# A helical minibinder for a DUF928 protein

A binder at this site has to cover a broad nonpolar surface while accommodating the charged and polar groups around it. The target is a DUF928 domain-containing protein from the Telluria group, and the binder was a 94-residue helical miniprotein. All structures and binding outcomes here came from calculation, and none was measured.

Target sequence: MLKSMLVLSLSLSTAIAAHAATDCSVPPLGQSDKSAPVAEAAKRLRATDPCKVVPGLSGKSLGSVWAGLLSTKKTGGRRLEPAIPDGMPNGTVLAGSAGVHFDLRAVAGEGIRSFLLARGAQTLATPANGALEFDVPVSGGDAYQWTLVTRVATYHGEYTLADAAERQEVEQQLAQLDKAGLDPVARLLYQAAIYDDANLFVERDRVYAQLRAMLAL

Starting binder: MSFAEKYIIIKRMVIIALVFLQNGYDVDEVLEGFNILQNRSDVKKRKLLEYVEEFLEEVKENEDLDLNNEELQELFEEFIEALKEEIEEEEEEQ

A model of the two together, with the target as the first chain:
Amino acid sequence: MLKSMLVLSLSLSTAIAAHAATDCSVPPLGQSDKSAPVAEAAKRLRATDPCKVVPGLSGKSLGSVWAGLLSTKKTGGRRLEPAIPDGMPNGTVLAGSAGVHFDLRAVAGEGIRSFLLARGAQTLATPANGALEFDVPVSGGDAYQWTLVTRVATYHGEYTLADAAERQEVEQQLAQLDKAGLDPVARLLYQAAIYDDANLFVERDRVYAQLRAMLAL
Amino acid sequence: MSFAEKYIIIKRMVIIALVFLQNGYDVDEVLEGFNILQNRSDVKKRKLLEYVEEFLEEVKENEDLDLNNEELQELFEEFIEALKEEIEEEEEEQ
Repeated sequence: MLKSMLVLSLSLSTAIAAHAATDCSVPPLGQSDKSAPVAEAAKRLRATDPCKVVPGLSGKSLGSVWAGLLSTKKTGGRRLEPAIPDGMPNGTVLAGSAGVHFDLRAVAGEGIRSFLLARGAQTLATPANGALEFDVPVSGGDAYQWTLVTRVATYHGEYTLADAAERQEVEQQLAQLDKAGLDPVARLLYQAAIYDDANLFVERDRVYAQLRAMLAL
Repeated sequence: MSFAEKYIIIKRMVIIALVFLQNGYDVDEVLEGFNILQNRSDVKKRKLLEYVEEFLEEVKENEDLDLNNEELQELFEEFIEALKEEIEEEEEEQ
């Protein structure tokens, strides 16, 4: 029996009702419902049961994942603002122990001319050895901006760092997803939706690449 | 690509469609996106229909799939019928 790990605070006696209201498997307990009428009502459900996968995940996020998976992104050349290359930080970023990960391999064939990372007015140090993949240690601040110049285009991006609460929420949602026992493809769809909802666009796009590979796209 | 590989890809496409139906997207929305995905793949639409019908039979008999829900199966059957109609329309336009 999966129990709510949340506080049983009596000042939030409606919190149990609120959690029960978001629990799509059982109607609210306005009467004794341990009998057959609840089971009969459940057989008549027409729509999906989002509570079976990730509580709180918006169906809007799945729609965004669907559109993104089907999108034929074109990078480079003809835009005033080319799309951010795969592997470059954007949106909200989960920093690892070594910091924020940069991966320039998607544009390595364009001939990388320069890379600049800034936090406000402060230019941050980055590897000078021509590495195409590196981590930048977290040094504080709210938002970071980068500029990547190739022989083909100039790319711009910005990102913020996920805080501890944001990280914990995503980790909780992923743990719940792992308990659902889904087919691998379905799991990846929900995983991408979790990342999209959190603006974790780098992680989301990695899942898109996995899904596309599984579909031979 | 081998027949076995195409079969696996078709199964994966069907699972994606079912996830969206399970999450309350209507049949026309799912079919529209499904057609985009199918057109970008090396899978013929009529072959896809054959597989989808076979998969529905497997789902009806497999208690381990979270599709043993009468209303979800009805939505999946509606999806199959919409796909059939679309195939017939495309063949009439030729």

Initially, binder helix 1 laid I15, I16, V19 and F20 across a patch including target W66, V185 and L189, while helix 2 met target L70. Each trial was compared with the parent, the best design up to that point.

## Helix 1 and the periphery

Trial 1 made K11->H/Q22->I in helix 1. K11 had no steady contact, and Q22 grazed target T48, D49 and Y190. Predicted binding was stronger, and this became the parent. In a shifted pose, H11 brushed target A41 and D183, I22 brushed T48, D49 and P50, and binder Y25 gained target L62. Histidine may suit the mixed polarity near D183, and isoleucine the proline ring, but neither was tested alone.

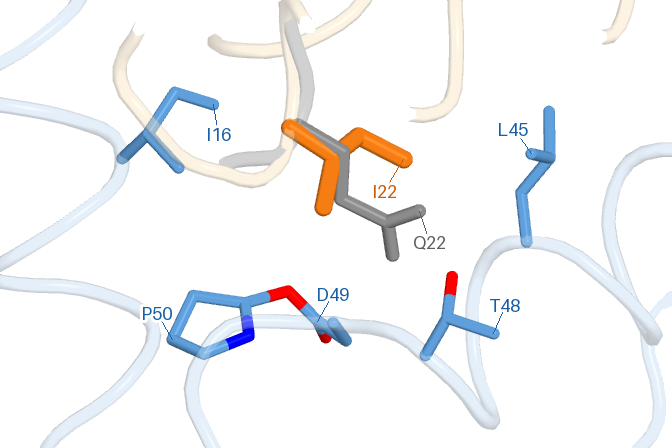
Q22->I near target T48, D49 and P50, with the old side chain gray, the new one orange and target residues blue. Here and below, any dashes link polar atoms that lie close in one sampled model; the text follows the consensus of the predictions, so the two can differ.

Trial 2, D28->N/E71->K, replaced acidic residues in helices 2 and 4, neither in steady contact in this parent. The calculation disfavored it. The pose shifted, but the new side chains also lacked steady contacts, leaving the loss unexplained.

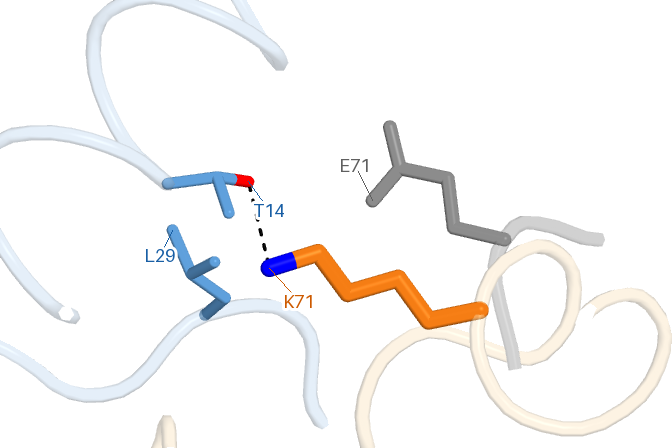
E71->K with target T14 and L29.

Trial 3 introduced I15->V/I22->K. I15 had rested on target D183, V185 and A186, and I22 had skimmed the T48–P50 stretch. The variant was predicted to bind worse. V15 kept those three partners, while K22 lay against target D49 alone. Opposite charges at an exposed edge may not have repaid the lost nonpolar surface.

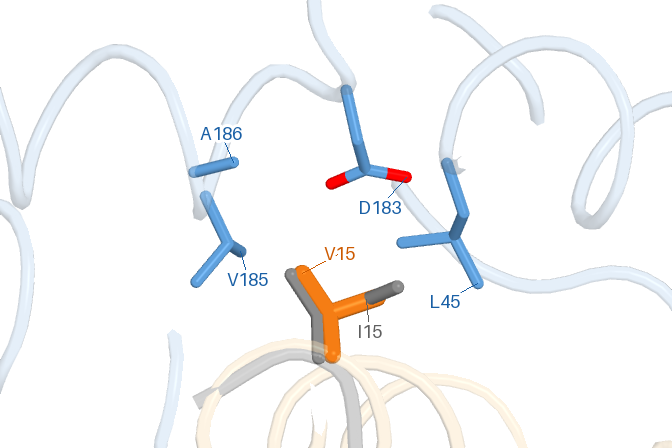
I15->V beside target L45, D183, V185 and A186.

## The outer helices and helix 2

In trial 4, E74->P/E78->F changed two helix 4 glutamates with no steady target contact. It came out behind in the prediction. The binder adopted a different pose without either new residue engaging the target. Proline lacks the amide hydrogen that helical bonding needs, so it may have disturbed the fold.

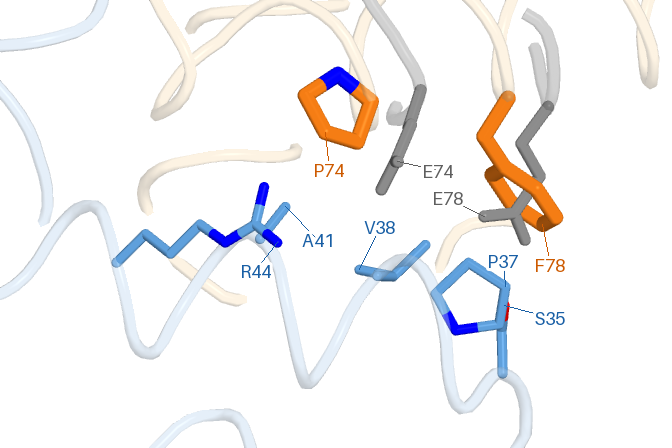
E74->P/E78->F with target P37, V38, A41 and R44.

Trial 5 tried V59->I/E89->A in helices 3 and 4, where neither residue steadily touched the target. Predicted binding was essentially unchanged, and the parent was kept. Both replacements also stayed out of steady contact, which probably explains the tolerance.

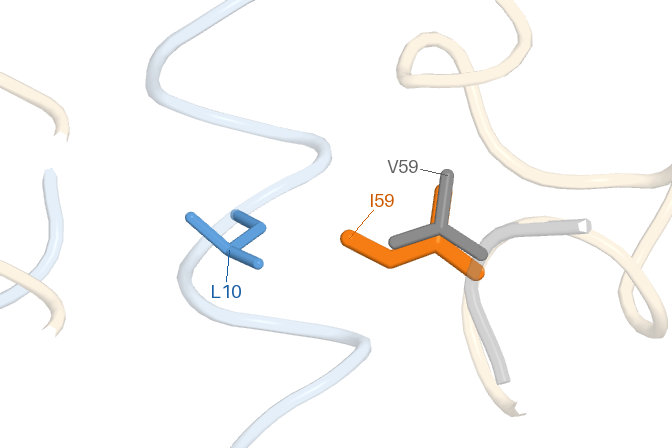
V59->I with target L10.

Trial 6 was L37->R/N62->M. L37, in helix 2, had packed against target W66 and L70, whereas loop residue N62 had no steady partner. Predicted binding was much weaker, and no reliable pose emerged. Placing a charge against these nonpolar side chains is a plausible cause, since it would have to shed water.

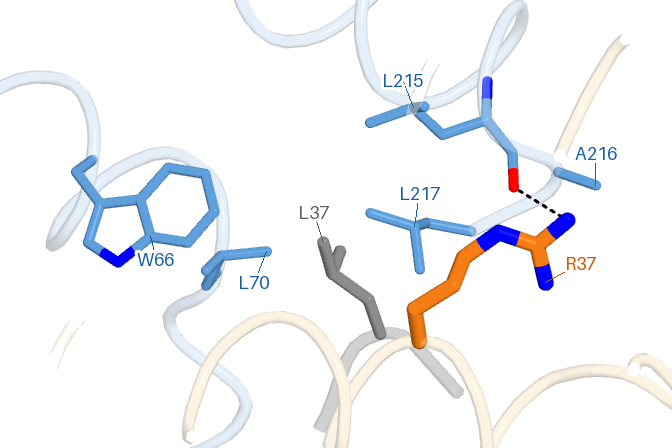
L37->R among target W66, L70, L215 and L217.

## The central patch and its supports

Trial 7, I15->A/E71->R, changed the isoleucine on target D183, V185 and A186, and the noncontacting helix 4 glutamate. It was strongly disfavored by the calculation. A15 reached only target V185, and R71 found no steady partner. A methyl group probably left the space underfilled, although position 71 may have contributed.

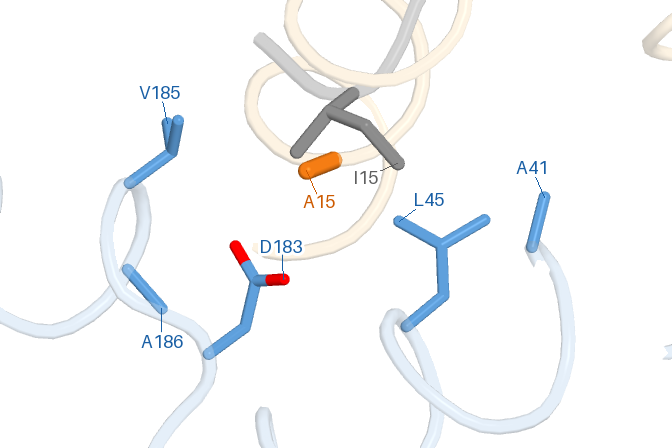
I15->A near target D183, V185 and A186.

Trial 8 made I9->Y/I15->Y, replacing the helix 1 residues on target L215 and on the D183–A186 stretch, respectively. This variant was predicted to bind far worse. It had no dependable pose, so crowding by either rigid ring is only an inference.

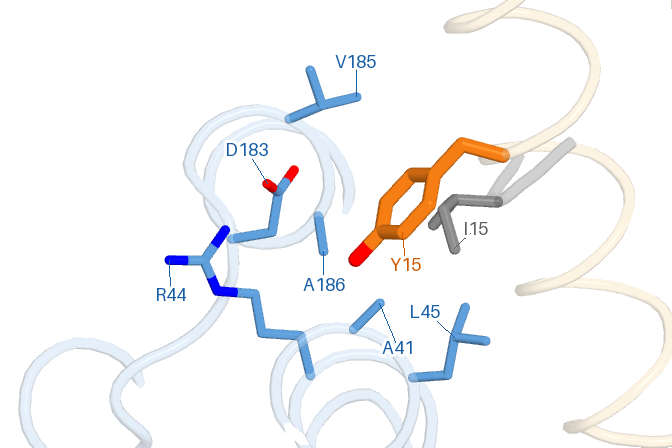
I15->Y among target L45, D183, V185 and A186.

In trial 9, V27->A/V30->A shortened two helix 2 residues. V27 had no steady contact, and V30 only grazed target W66. The pair fell far behind in the prediction, with no trustworthy placement. Such sparse contacts cannot explain that, and the valines may instead have supported the binder's own packing.

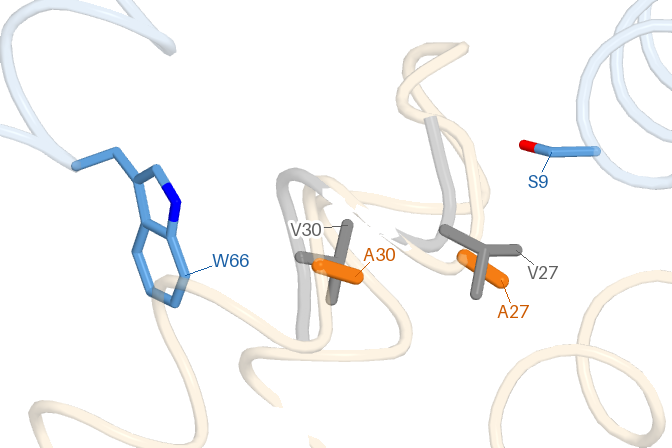
V27->A/V30->A with target S9 and W66.

Trial 10 combined I15->G/E74->W, removing the side chain against target D183, V185 and A186 and enlarging a noncontacting one in helix 4. It was expected to reduce affinity sharply, and the complex could not be modelled confidently. Glycine offers no side chain to pack and destabilizes helices, either of which could have mattered.

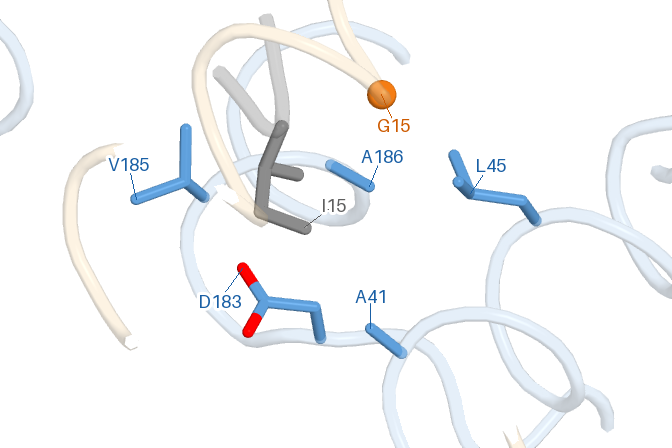
I15->G near target D183, V185 and A186.

Trial 11 was I16->L/Y25->A. I16 had sat among target W66, V185, L189 and L215. Y25, in the loop after helix 1, had hydrogen-bonded to the backbone of target G59 and G63 and packed against L62 and G63. Predicted binding was far weaker, with no reliable pose. Alanine cannot make those side-chain bonds, and leucine's different branching may have fitted poorly.

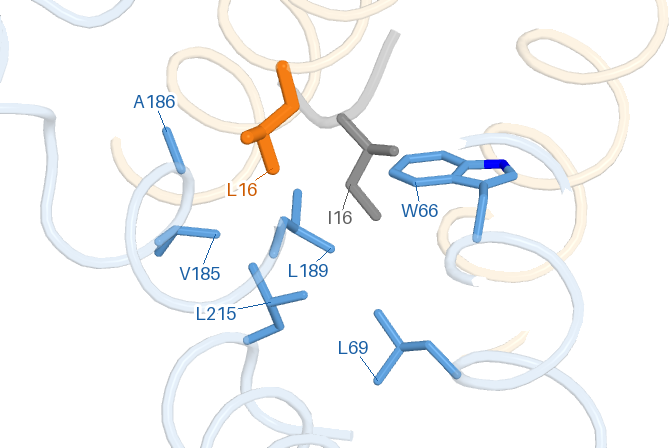
I16->L among target W66, V185, L189 and L215.

Trial 12 changed the same nonpolar contact and backbone-bonding tyrosine with I16->W/Y25->H. The calculation heavily disfavored it and left its placement uncertain. Tryptophan may have overfilled the site, and histidine may have been too short to replace the tyrosine hydroxyl.

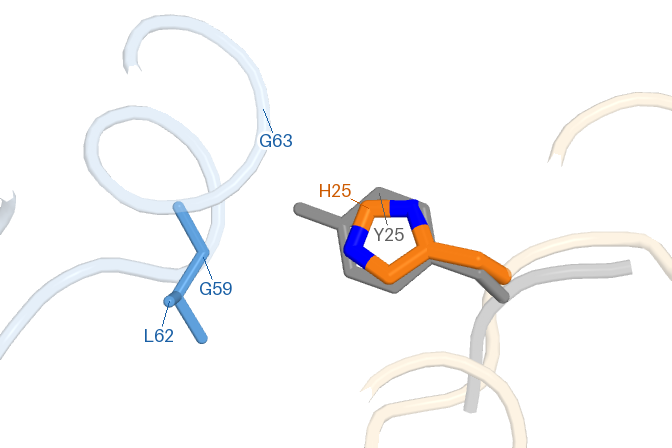
Y25->H beside target G59, L62 and G63.

## Around target W66

Trial 13 made V30->I/E71->Q, at the valine grazing target W66 and the glutamate without a steady partner. It was predicted to bind worse. I30 still only grazed W66, Q71 met target L12, and the shifted pose added contacts elsewhere, including binder F34 on target W66. These gains do not explain the decline.

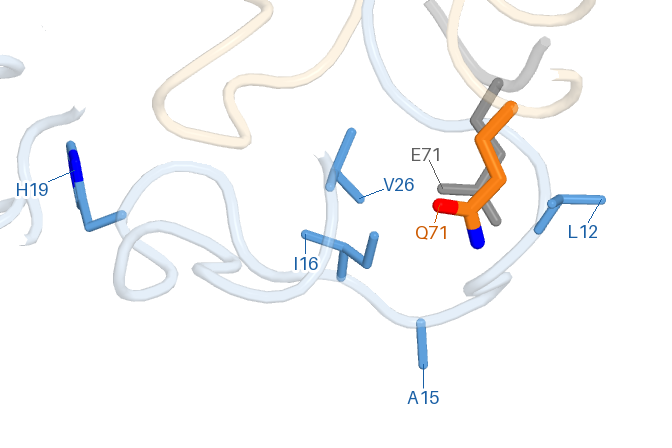
E71->Q with target L12, A15, I16 and H19.

Trial 14, N23->Q/Y25->K, altered the end of helix 1 and the next loop. N23 had touched target L62 and hydrogen-bonded to Y190, while Y25 had bonded to the target backbone at G59 and G63. The variant came out behind in the prediction. Q23 preserved both interactions, but K25 lay on target W66 without the backbone bonds, making their loss the likelier cause.

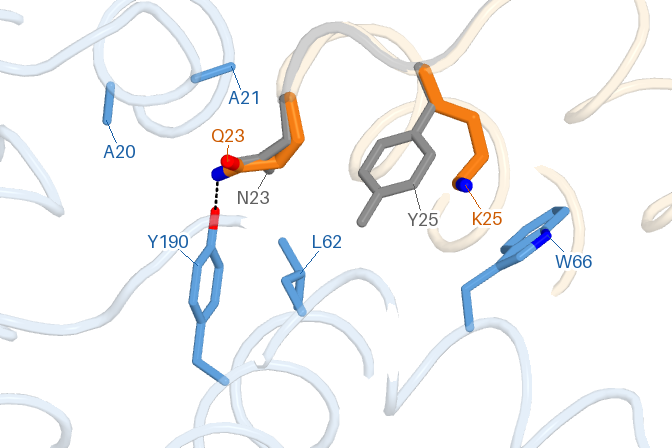
N23->Q/Y25->K with target L62, W66 and Y190.

Trial 15 introduced I9->L/G33->K. I9 had packed against target L215, and G33, in helix 2, had lightly touched W66 and L70. The calculation favored this pair, and it became the parent. L9 kept L215, and K33 settled on W66. As the pose shifted, binder L37 traded target L70 for L217, and binder R40 lost its bond to the L70 backbone. Lysine may have helped by covering the tryptophan ring and by stabilizing the helix better than glycine, though its effect was not isolated.

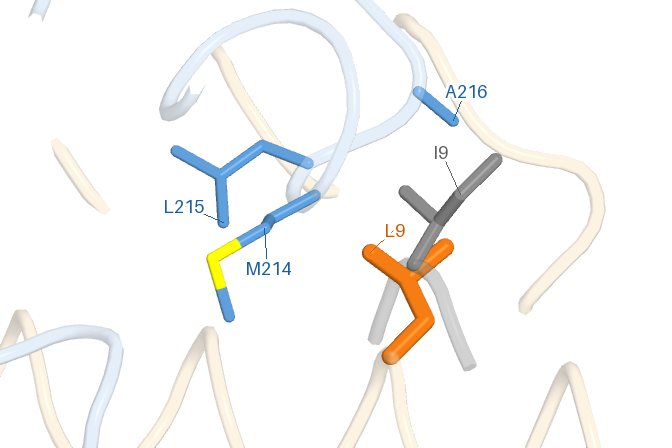
I9->L beside target M214, L215 and A216.

## The middle of helix 1

Trial 16 tried M13->F/I15->V. M13 had no steady contact, and I15 now touched target L45, D183, V185 and A186. The prediction was about level with the parent, which was retained. F13 reached target L215, while V15 lost L45 and V185, so gain and loss may have offset each other.

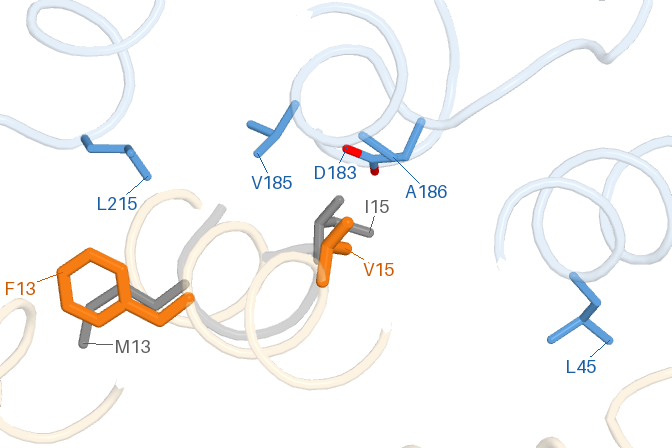
M13->F/I15->V with target L45, D183, V185, A186 and L215.

Trial 17 made I15->R/I16->Q. I15 had those same four partners, and I16 rested on target W66, V185 and L215. The change was expected to reduce affinity greatly and yielded no credible pose. Burying two polar groups probably cost more than any pairing with target D183 could return.

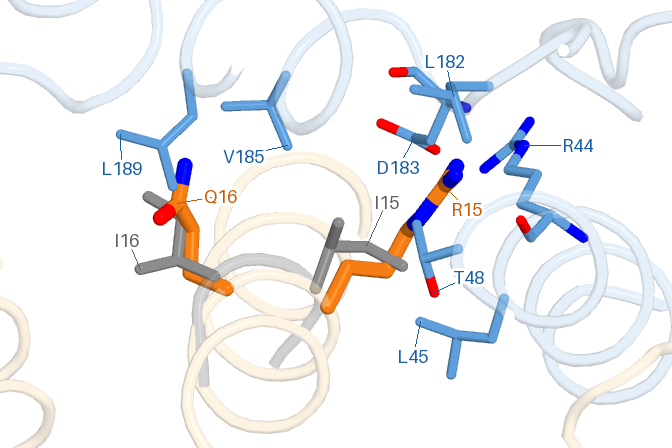
I15->R/I16->Q with target L45, D183, V185 and L189.

## The whole interface

The best design came from trial 15 and carried I9->L/K11->H/Q22->I/G33->K. It was predicted to bind far better than the start, with a confidently modelled interface.

Final binder: MSFAEKYILIHRMVIIALVFLINGYDVDEVLEKFNILQNRSDVKKRKLLEYVEEFLEEVKENEDLDLNNEELQELFEEFIEALKEEIEEEEEEQ

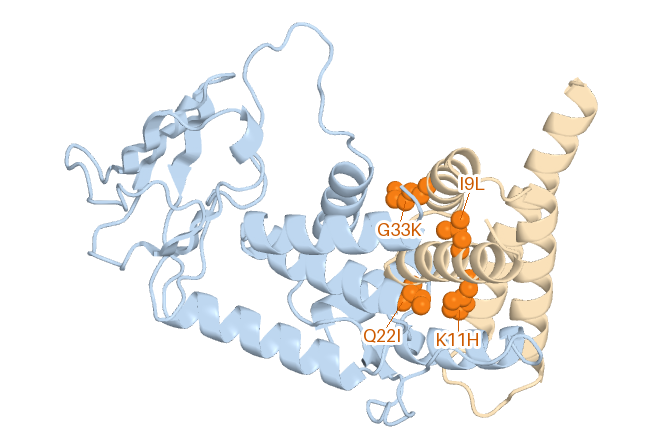
The final complex, with the target pale blue, the binder pale orange and side chains that differ from the start as orange spheres.

The predictions favor a nonpolar helix 1 face, with medium-sized aliphatic residues at binder positions 15 and 16 and V19 and F20 alongside, covering target W66, V185, A186 and L189. Valine at 15 was tolerated in one pairing. Binder L9, I22 and L37 extend this packing, K33 lies on target W66, and F55 in helix 3 covers target V38, A41, A42 and L45.

At the rim, the modelled interface uses directed hydrogen bonds: binder H11 to target R44 and D183, R12 to the M214 backbone, N23 to Y190, and Y25 to the G59 and G63 backbone.

The predictions argue against tiny, aromatic or charged residues at binder position 15, replacing I16 or Y25, charging position 37, trimming V27 and V30 together, and proline within helix 4. Because substitutions always came in pairs, each single-position preference remains an inference.